The starting design is a nanobody that lies against its target, a bacterial SMI1/KNR4 family protein, mainly through CDR2 and CDR3.

Target sequence: MIPTYWRNFITVNDIIGCDFEVSEEDDLSQLGADMRIMSIEQCISEATECYPGIVALKEGYVPVAMCLAGSGDYYYIKTTEGENGSLYRVYHDAVDGNHIASSGIEKVLNRYVSLL

Starting nanobody: QVQLQESGGGLVQAGGSLRLSCAASGNTSSIHLTGWYRQAPGKERELVASINSNGIKVYADSVKGRFTISRDNAKNTVYLQMNSLKPEDTAVYYCAALVLTPGIPVRLPPSAMDYWGQGTQVTVSS

This is the structural model for those sequences.
């Protein structure tokens, strides 16, 4: 469920547990992002034991970084986009029935590799 | 082919603020990442903050919340705003630039950097 290309990205670059800040100007959602890269175990726990992760997983979104701002709006990748994919914010209250509301997901970076 | 010039250092009382500037010249379009490092007497040079060409910022734990790195692309200048300064922040501060290679770990050792400035002294009195 956590793609091999993401596992390689965090392992090769040794970024598990590292913090990244994206300014409001550079965040495509204009909110700013302050994140910590999760371990694979943390990603799996967030995707299988927590909302919105449980619902997001059904739509191909997997959580990859925790929010350091205290909002609970974690950062995700969309697995259908592959290794050139975007980094997203999924709001903690994004679940609308059995879906993630379209307003509950916003792009932060066009490509998650831009973190490096 | 890149030259870096630091400015803005000086003497300041604890709790005060300083703003350091790193002006880049030469082949500045090749710069992928600019970082501030510091070296206190008897200690190793350590990363303080960095900003990459995509605007992604990293901070040392000891300065997070007090220091802010920013960039003005029109002036080819990177800034370090230092607030709530402590005597422990006393050091020579160096600007450094990395020209190559996406995928280098964000906790960059000094040996990874391609270009260095000459340094600027920051002294925080109690």
């Amino acid at each position: 469920m956590i793609p091999t290309y993401w596992r390689n990205f965090i392992t090769v670059n040794d970024i598990i547990g590292c913090d990244f800040e994206v300014s409001e100007e550079d965040d495509l959602s204009q909110l700013g992002a302050d994140m910590r890269i999760m371990s694979i175990e943390q990603c799996i726990s967030e995707a299988t034991e927590c909302y919105p992760g449980i619902v997001a997983l059904k739509e191909g979104y997997v959580p990859v970084a925790m929010c350091l701002a205290g909002s609970g709006d974690y950062y995700y990748i969309k697995t259908t986009e592959g290794e050139n994919g975007s980094l997203y914010r999924v709001y903690h209250d994004a679940v609308d029935g059995n879906h993630i509301a379209s307003s509950g997901i916003e792009k932060v970076l066009n490509r998650y590799v831009s973190l490096l | 082919q890149v030259q870096l010039q630091e400015s803005g250092g000086g003497l300041v009382q604890a709790g005060g603020s300083l703003r350091l500037s790193c002006a880049a010249s030469g082949n500045t379009s090749s710069i992928h990442l600019t970082g501030w490092y510091r070296q206190a007497p008897g200690k190793e040079r350590e990363l303080v903050a960095s900003i990459n060409s995509n605007g992604i910022k990293v901070y040392a734990d000891s300065v997070k919340g007090r220091f802010t790195i920013s960039r003005d692309n029109a002036k080819n200048t990177v800034y370090l705003q230092m607030n709530s300064l402590k005597p422990e922040d006393t050091a020579v501060y160096y600007c450094a630039a990395l020209v190559l290679t996406p995928g280098i770990p964000v906790r960059l050792p000094p040996s990874a950097m391609d270009y260095w400035g000459q340094g600027t002294q920051v002294t925080v009195s109690s």

Residues are numbered sequentially along each chain, without an antibody scheme. All structures and binding effects here come from computer prediction, not from experiments.

The binder's CDR2 runs alongside a target strand: K57 pairs backbones with target E21, while I56 and V58 cover target F20. Binder H32, N52 and N54 hydrogen-bond to the backbone at the target's C-terminal end, and CDR3 reaches target I15, C18, F20 and L116. Each variant is made from, and compared with, the best design so far, the incumbent.

## Positions 57 and 59

What does K57N+Y59F do in CDR2? It is predicted to bind far worse. Binder K57 lies against target E21, which Y59 only grazes, and the variant cannot be placed reliably. Losing a positive charge beside a glutamate may matter, but so may losing the tyrosine hydroxyl.

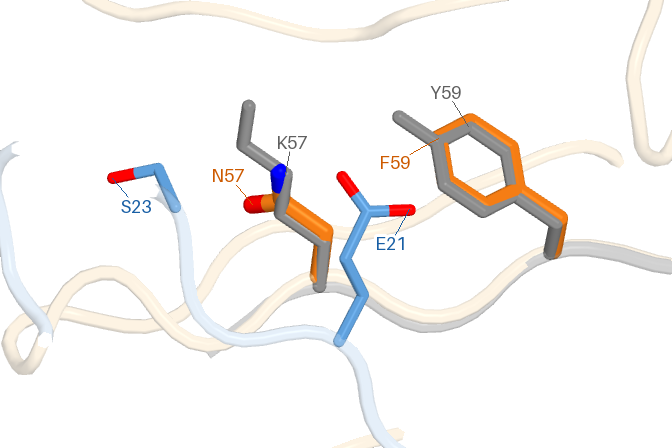
K57N+Y59F overlaid on the earlier pose near target E21 and S23, with old side chains gray, new ones orange and target residues blue. In every panel, a dashed line is a polar contact in that particular model; the text goes by what most predictions agree on, which may be fewer bonds.

## Positions 28 and 104

How does T28V+I104V, in CDR1 and CDR3, compare? It is superior by the score and becomes the incumbent. Binder position 28 has no stable target contact either way. I104 brushes target N13 and L116, and the smaller valine brushes only N13. These contacts do not explain the gain.

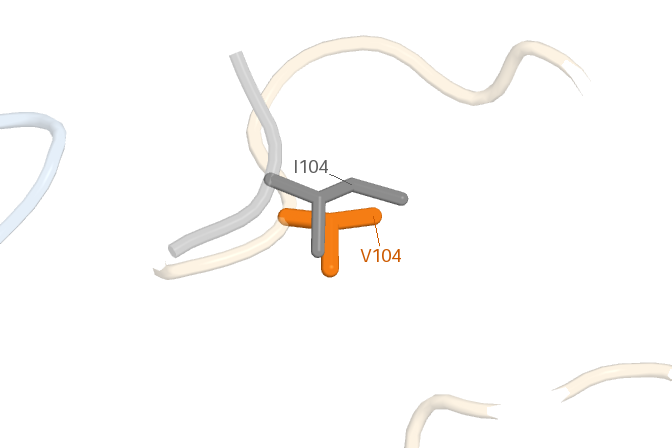
I104V, with no target residue near enough to draw.

## Position 58

Can CDR2 accommodate V58A? The substitution is expected to hurt badly. Binder V58 rests on target F20, and with alanine no dependable pose emerges. A lone methyl group probably covers too little of the aromatic ring.

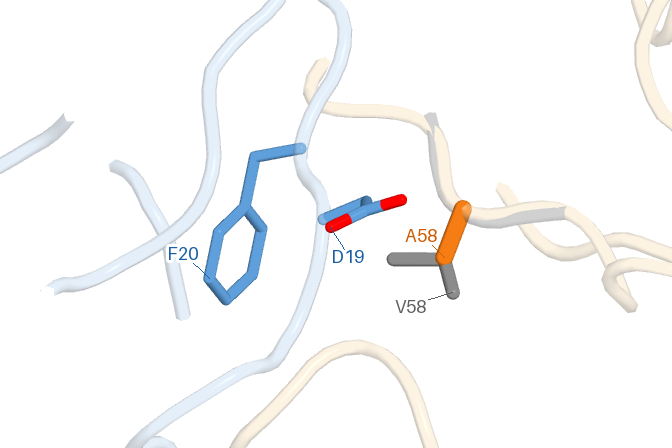
V58A overlaid on the earlier pose, beside target D19 and F20.

## Positions 103 and 107

What follows from G103M+R107L in CDR3? Predicted binding weakens sharply, and the placement becomes uncertain. In the incumbent, binder G103 skims target N13, while R107 forms a salt bridge with target D14 and leans on C18. Leucine cannot keep that bridge, and methionine adds bulk where glycine allowed flexibility. Either could be responsible.

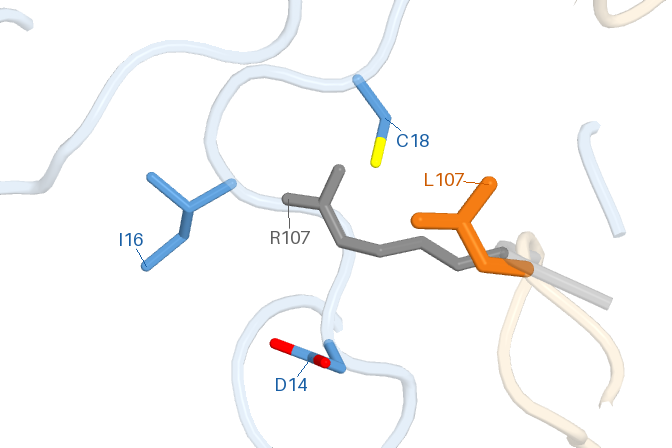
R107L with target D14, I16 and C18.

## Positions 56 and 106

Is I56L+V106M an improvement? It is far inferior by the score, with no trustworthy pose. Binder I56 sits among target F20, V22, L109 and L115, and V106 meets target I15, F20 and L116. Both replacements are hydrophobic but lack branching next to the backbone, so shape may matter at one or both sites.

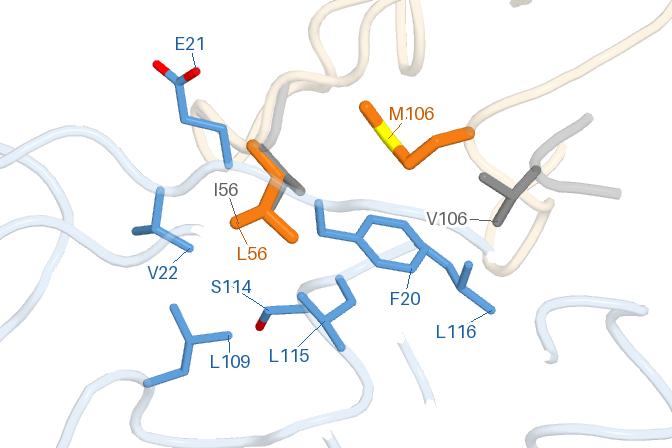
I56L+V106M overlaid on the earlier pose, among target F20, V22, L109, L115 and L116.

## Positions 105 and 114

What about P105N+D114N, both in CDR3? This variant is predicted to bind better and takes over as incumbent. Binder P105 only grazes target N13, and neither asparagine makes a steady contact, yet the pose shifts.

Binder Y59 now pairs backbones with target D19 and lies against E21, and N52 settles against target L116. Binder N54 lets go of target S114, and I56 leaves target F20. Removing proline may free the loop, allowing more strand pairing, though neither substitution is tested alone.

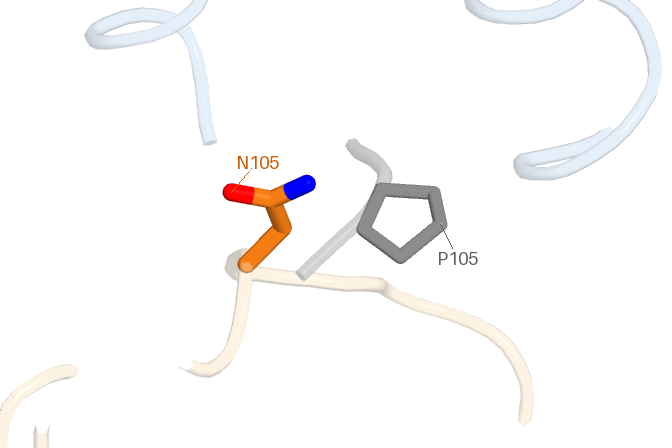
P105N, with the old binder overlaid on the new pose and no target residue near enough to draw.

## Positions 33 and 56

How does L33H+I56W fare across CDR1 and CDR2? It is expected to hurt greatly, leaving the binding position unresolved. Binder L33 has only slight contact with target L116, whereas I56 nestles against target V22, L109 and L115. Tryptophan may be too large there, although the more polar histidine could also contribute.

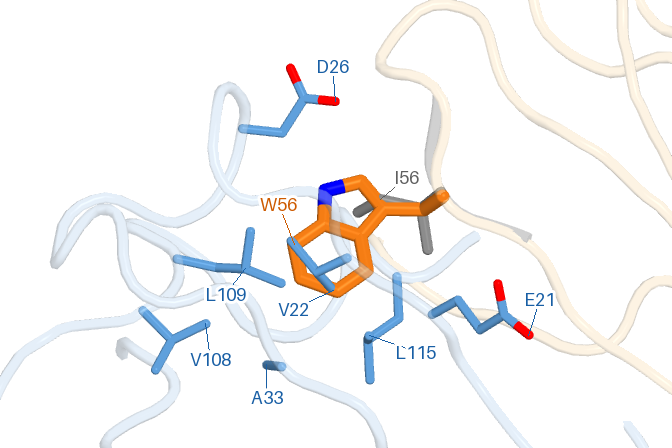
I56W overlaid on the earlier pose, near target V22, L109 and L115.

## Position 56

What happens with I56A alone? The variant is predicted to bind much worse and has no convincing pose. Alanine probably leaves the hydrophobic patch of target V22, L109 and L115 underfilled. This single substitution shows that the model depends on the side chain at binder position 56.

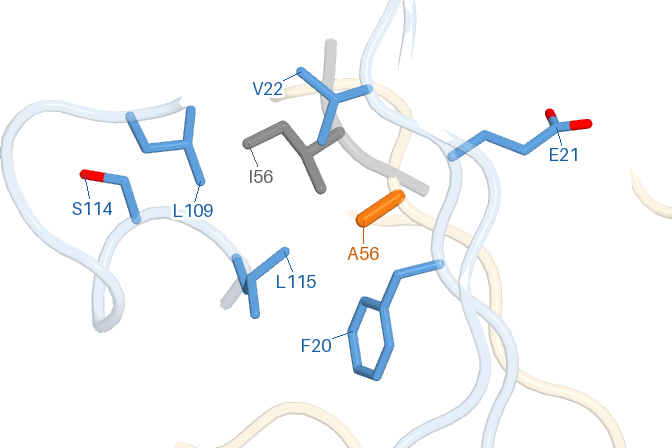
I56A with target F20, V22, L109 and L115.

## Positions 57 and 59

Does K57D+Y59F suit CDR2? It is predicted to weaken binding severely. Binder K57 and Y59 pair with the backbones of target E21 and D19, and the variant finds no reliable placement. Aspartate may be repelled by this acidic strand, but Y59F is again present and cannot be cleared.

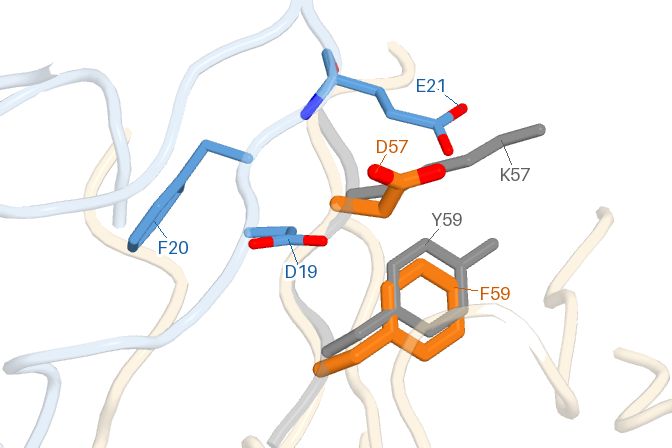
K57D+Y59F overlaid on the earlier pose, along target D19, F20 and E21.

## Position 58

Where does V58N leave the design? It is far inferior by the score. Asparagine still touches target F20 and adds a hydrogen bond to the target D19 backbone. Binder K64 trades target R36 for a salt bridge with target D34, while binder D61 bridges to R36 but nears the like-charged D19. Binder L108 loses its backbone bond to target N13.

Together with V58A, this suggests that target F20 needs substantial nonpolar cover, which added polar contacts do not replace.

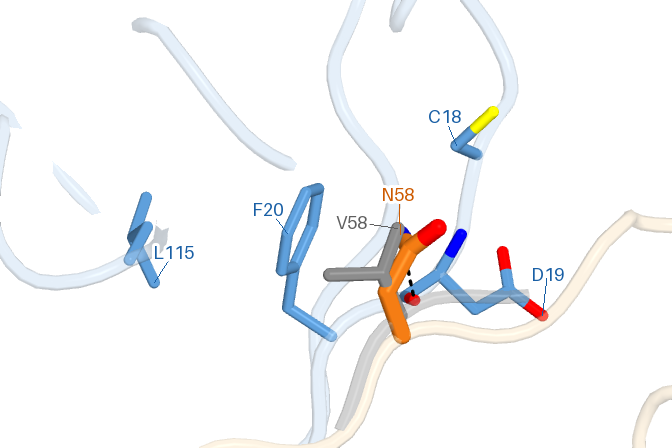
V58N with target C18, D19, F20 and L115.

## Positions 52 and 59

What is the effect of N52Y+Y59H in CDR2? Binding is predicted to be far worse, and the pose is uncertain. Binder N52 hydrogen-bonds to the backbone of target S114 and L116, a close fit that bulky tyrosine is unlikely to reproduce. Histidine may also disturb the contacts of binder Y59 with target D19 and E21.

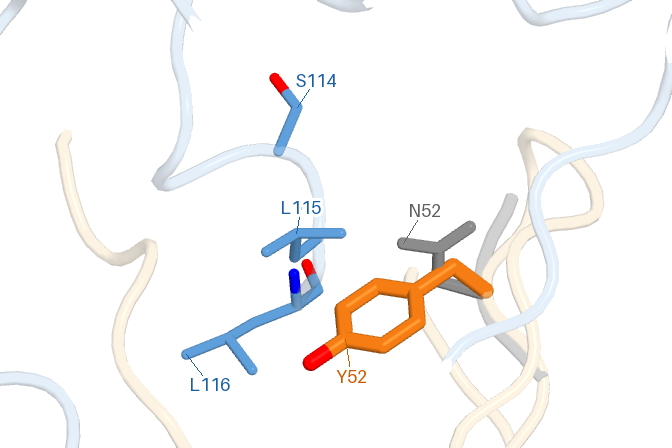
N52Y overlaid on the earlier pose, beside target S114, L115 and L116.

## Positions 59 and 107

How does Y59R+R107H, in CDR2 and CDR3, measure up? It is about level by the score, so the incumbent stays. Binder R59 keeps the backbone bond to target D19 but gives up contact with E21, which binder K57 picks up. Binder K64 leaves target D19. At binder position 107, histidine touches target V12 as the incumbent's arginine does. Both sites seem to allow some variation, unless opposing effects cancel.

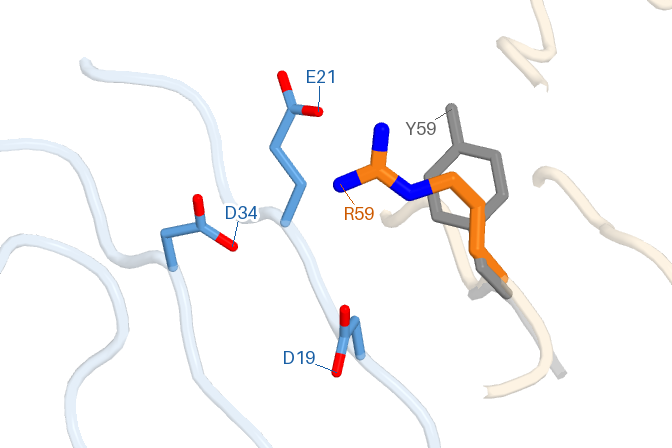
Y59R with target D19, E21 and D34.

## Position 107

What does R107L do on its own? It is predicted to strengthen binding greatly, making this the new incumbent. Both side chains rest on target V12, and leucine plausibly suits that nonpolar surface better than a charged arginine does.

The same substitution fared poorly alongside G103M, when arginine still had a salt bridge to target D14. Either the methionine or the earlier pose could explain the difference.

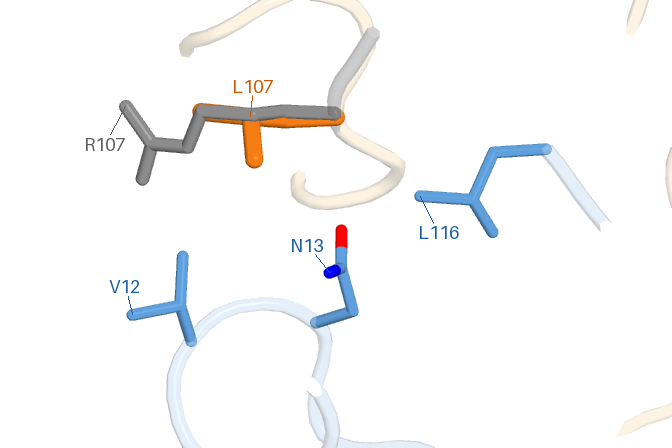
R107L with target V12, N13 and L116.

## Positions 106 and 109

Can CDR3 take V106F+P109H? The pair is expected to hurt considerably. Binder position 106 moves from target L116 to V12 and N13, while H109 loses the proline's contact with target N13. Binder L107 swaps target V12 for L116 and forms a backbone bond to N13 as L108 loses its own. Binder N54 regains target S114, but Y59 leaves target E21. The loop appears to slip out of register, perhaps through added bulk or lost rigidity.

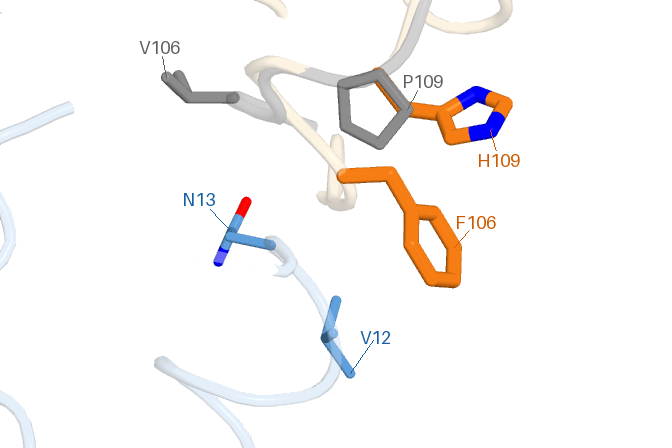
V106F+P109H near target V12 and N13, with the old binder overlaid on the new pose.

## Positions 57 and 59

What comes of K57R+Y59N in CDR2? It is predicted to bind far worse. Binder R57 keeps the backbone pairing with target E21 and adds a salt bridge, and N59 also hydrogen-bonds to E21. However, the backbone bond to target D19 disappears and the pose shifts. Binder H32 and N52 no longer press against target L116, and K64 leaves D19, while N54 and I56 return to target S114 and F20. The extra bonds to E21 apparently cannot offset these losses.

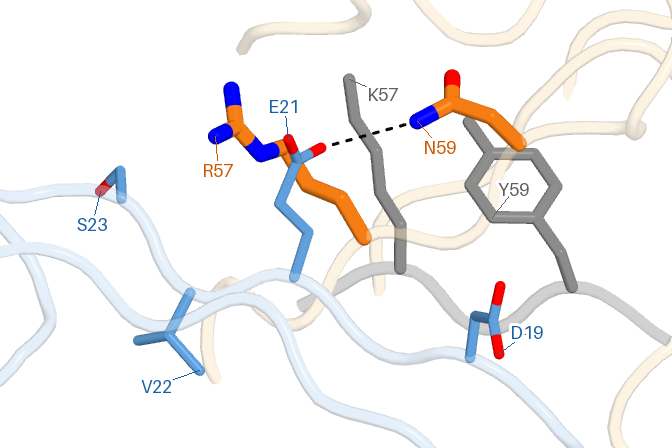
K57R+Y59N with target D19, E21, V22 and S23.

## Positions 55 and 107

How does G55P+L107M, in CDR2 and CDR3, turn out? It is far inferior by the score and cannot be positioned with confidence. Binder G55 only brushes target E21 and D26, but proline may distort its turn. Methionine may also fit target V12 less well than leucine, and the two effects cannot be separated.

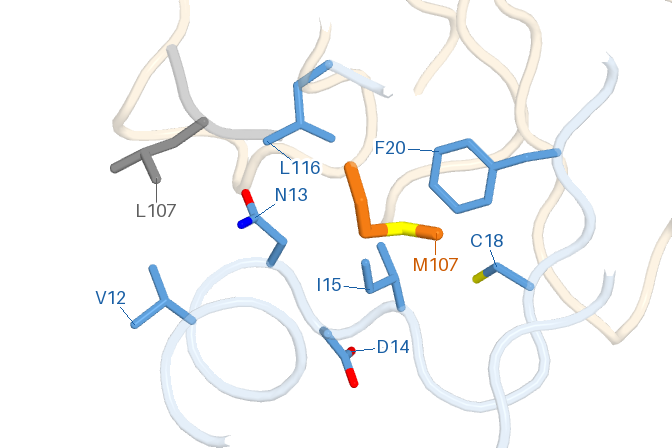
L107M overlaid on the earlier pose, near target V12, N13, F20 and L116.

## The final design

The best design carries T28V+I104V+P105N+R107L+D114N. It is predicted to bind far better than the start, with a confidently modelled interface.

Final nanobody: QVQLQESGGGLVQAGGSLRLSCAASGNVSSIHLTGWYRQAPGKERELVASINSNGIKVYADSVKGRFTISRDNAKNTVYLQMNSLKPEDTAVYYCAALVLTPGVNVLLPPSAMNYWGQGTQVTVSS

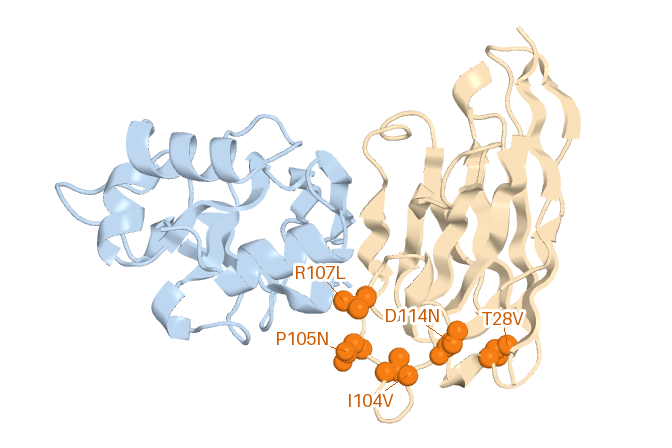
The whole final complex, with the target pale blue, the binder pale orange and side chains that differ from the start as orange spheres.

The predictions favor a CDR2 that pairs backbones with target E21 and D19 through binder positions 57 and 59. Lysine and tyrosine serve there, and arginine at 59 appears tolerable. Medium-sized, branched hydrophobic side chains are preferred alongside: binder I56 against target V22, L109 and L115, and V58 over target F20. Binder H32 and N52 supply hydrogen bonds to the target's C-terminal backbone.

In CDR3, the predictions favor leucine at 107 against target V12, the only gain traced to a single substitution, with binder V106 and L108 against target L116 and P109 against target N13. They disfavor alanine at 56 or 58 and asparagine at 58. Less certainly, since these come in pairs, they also argue against bulk at 52, 56 or 106, proline at 55, and new polar bonds gained at the expense of strand pairing.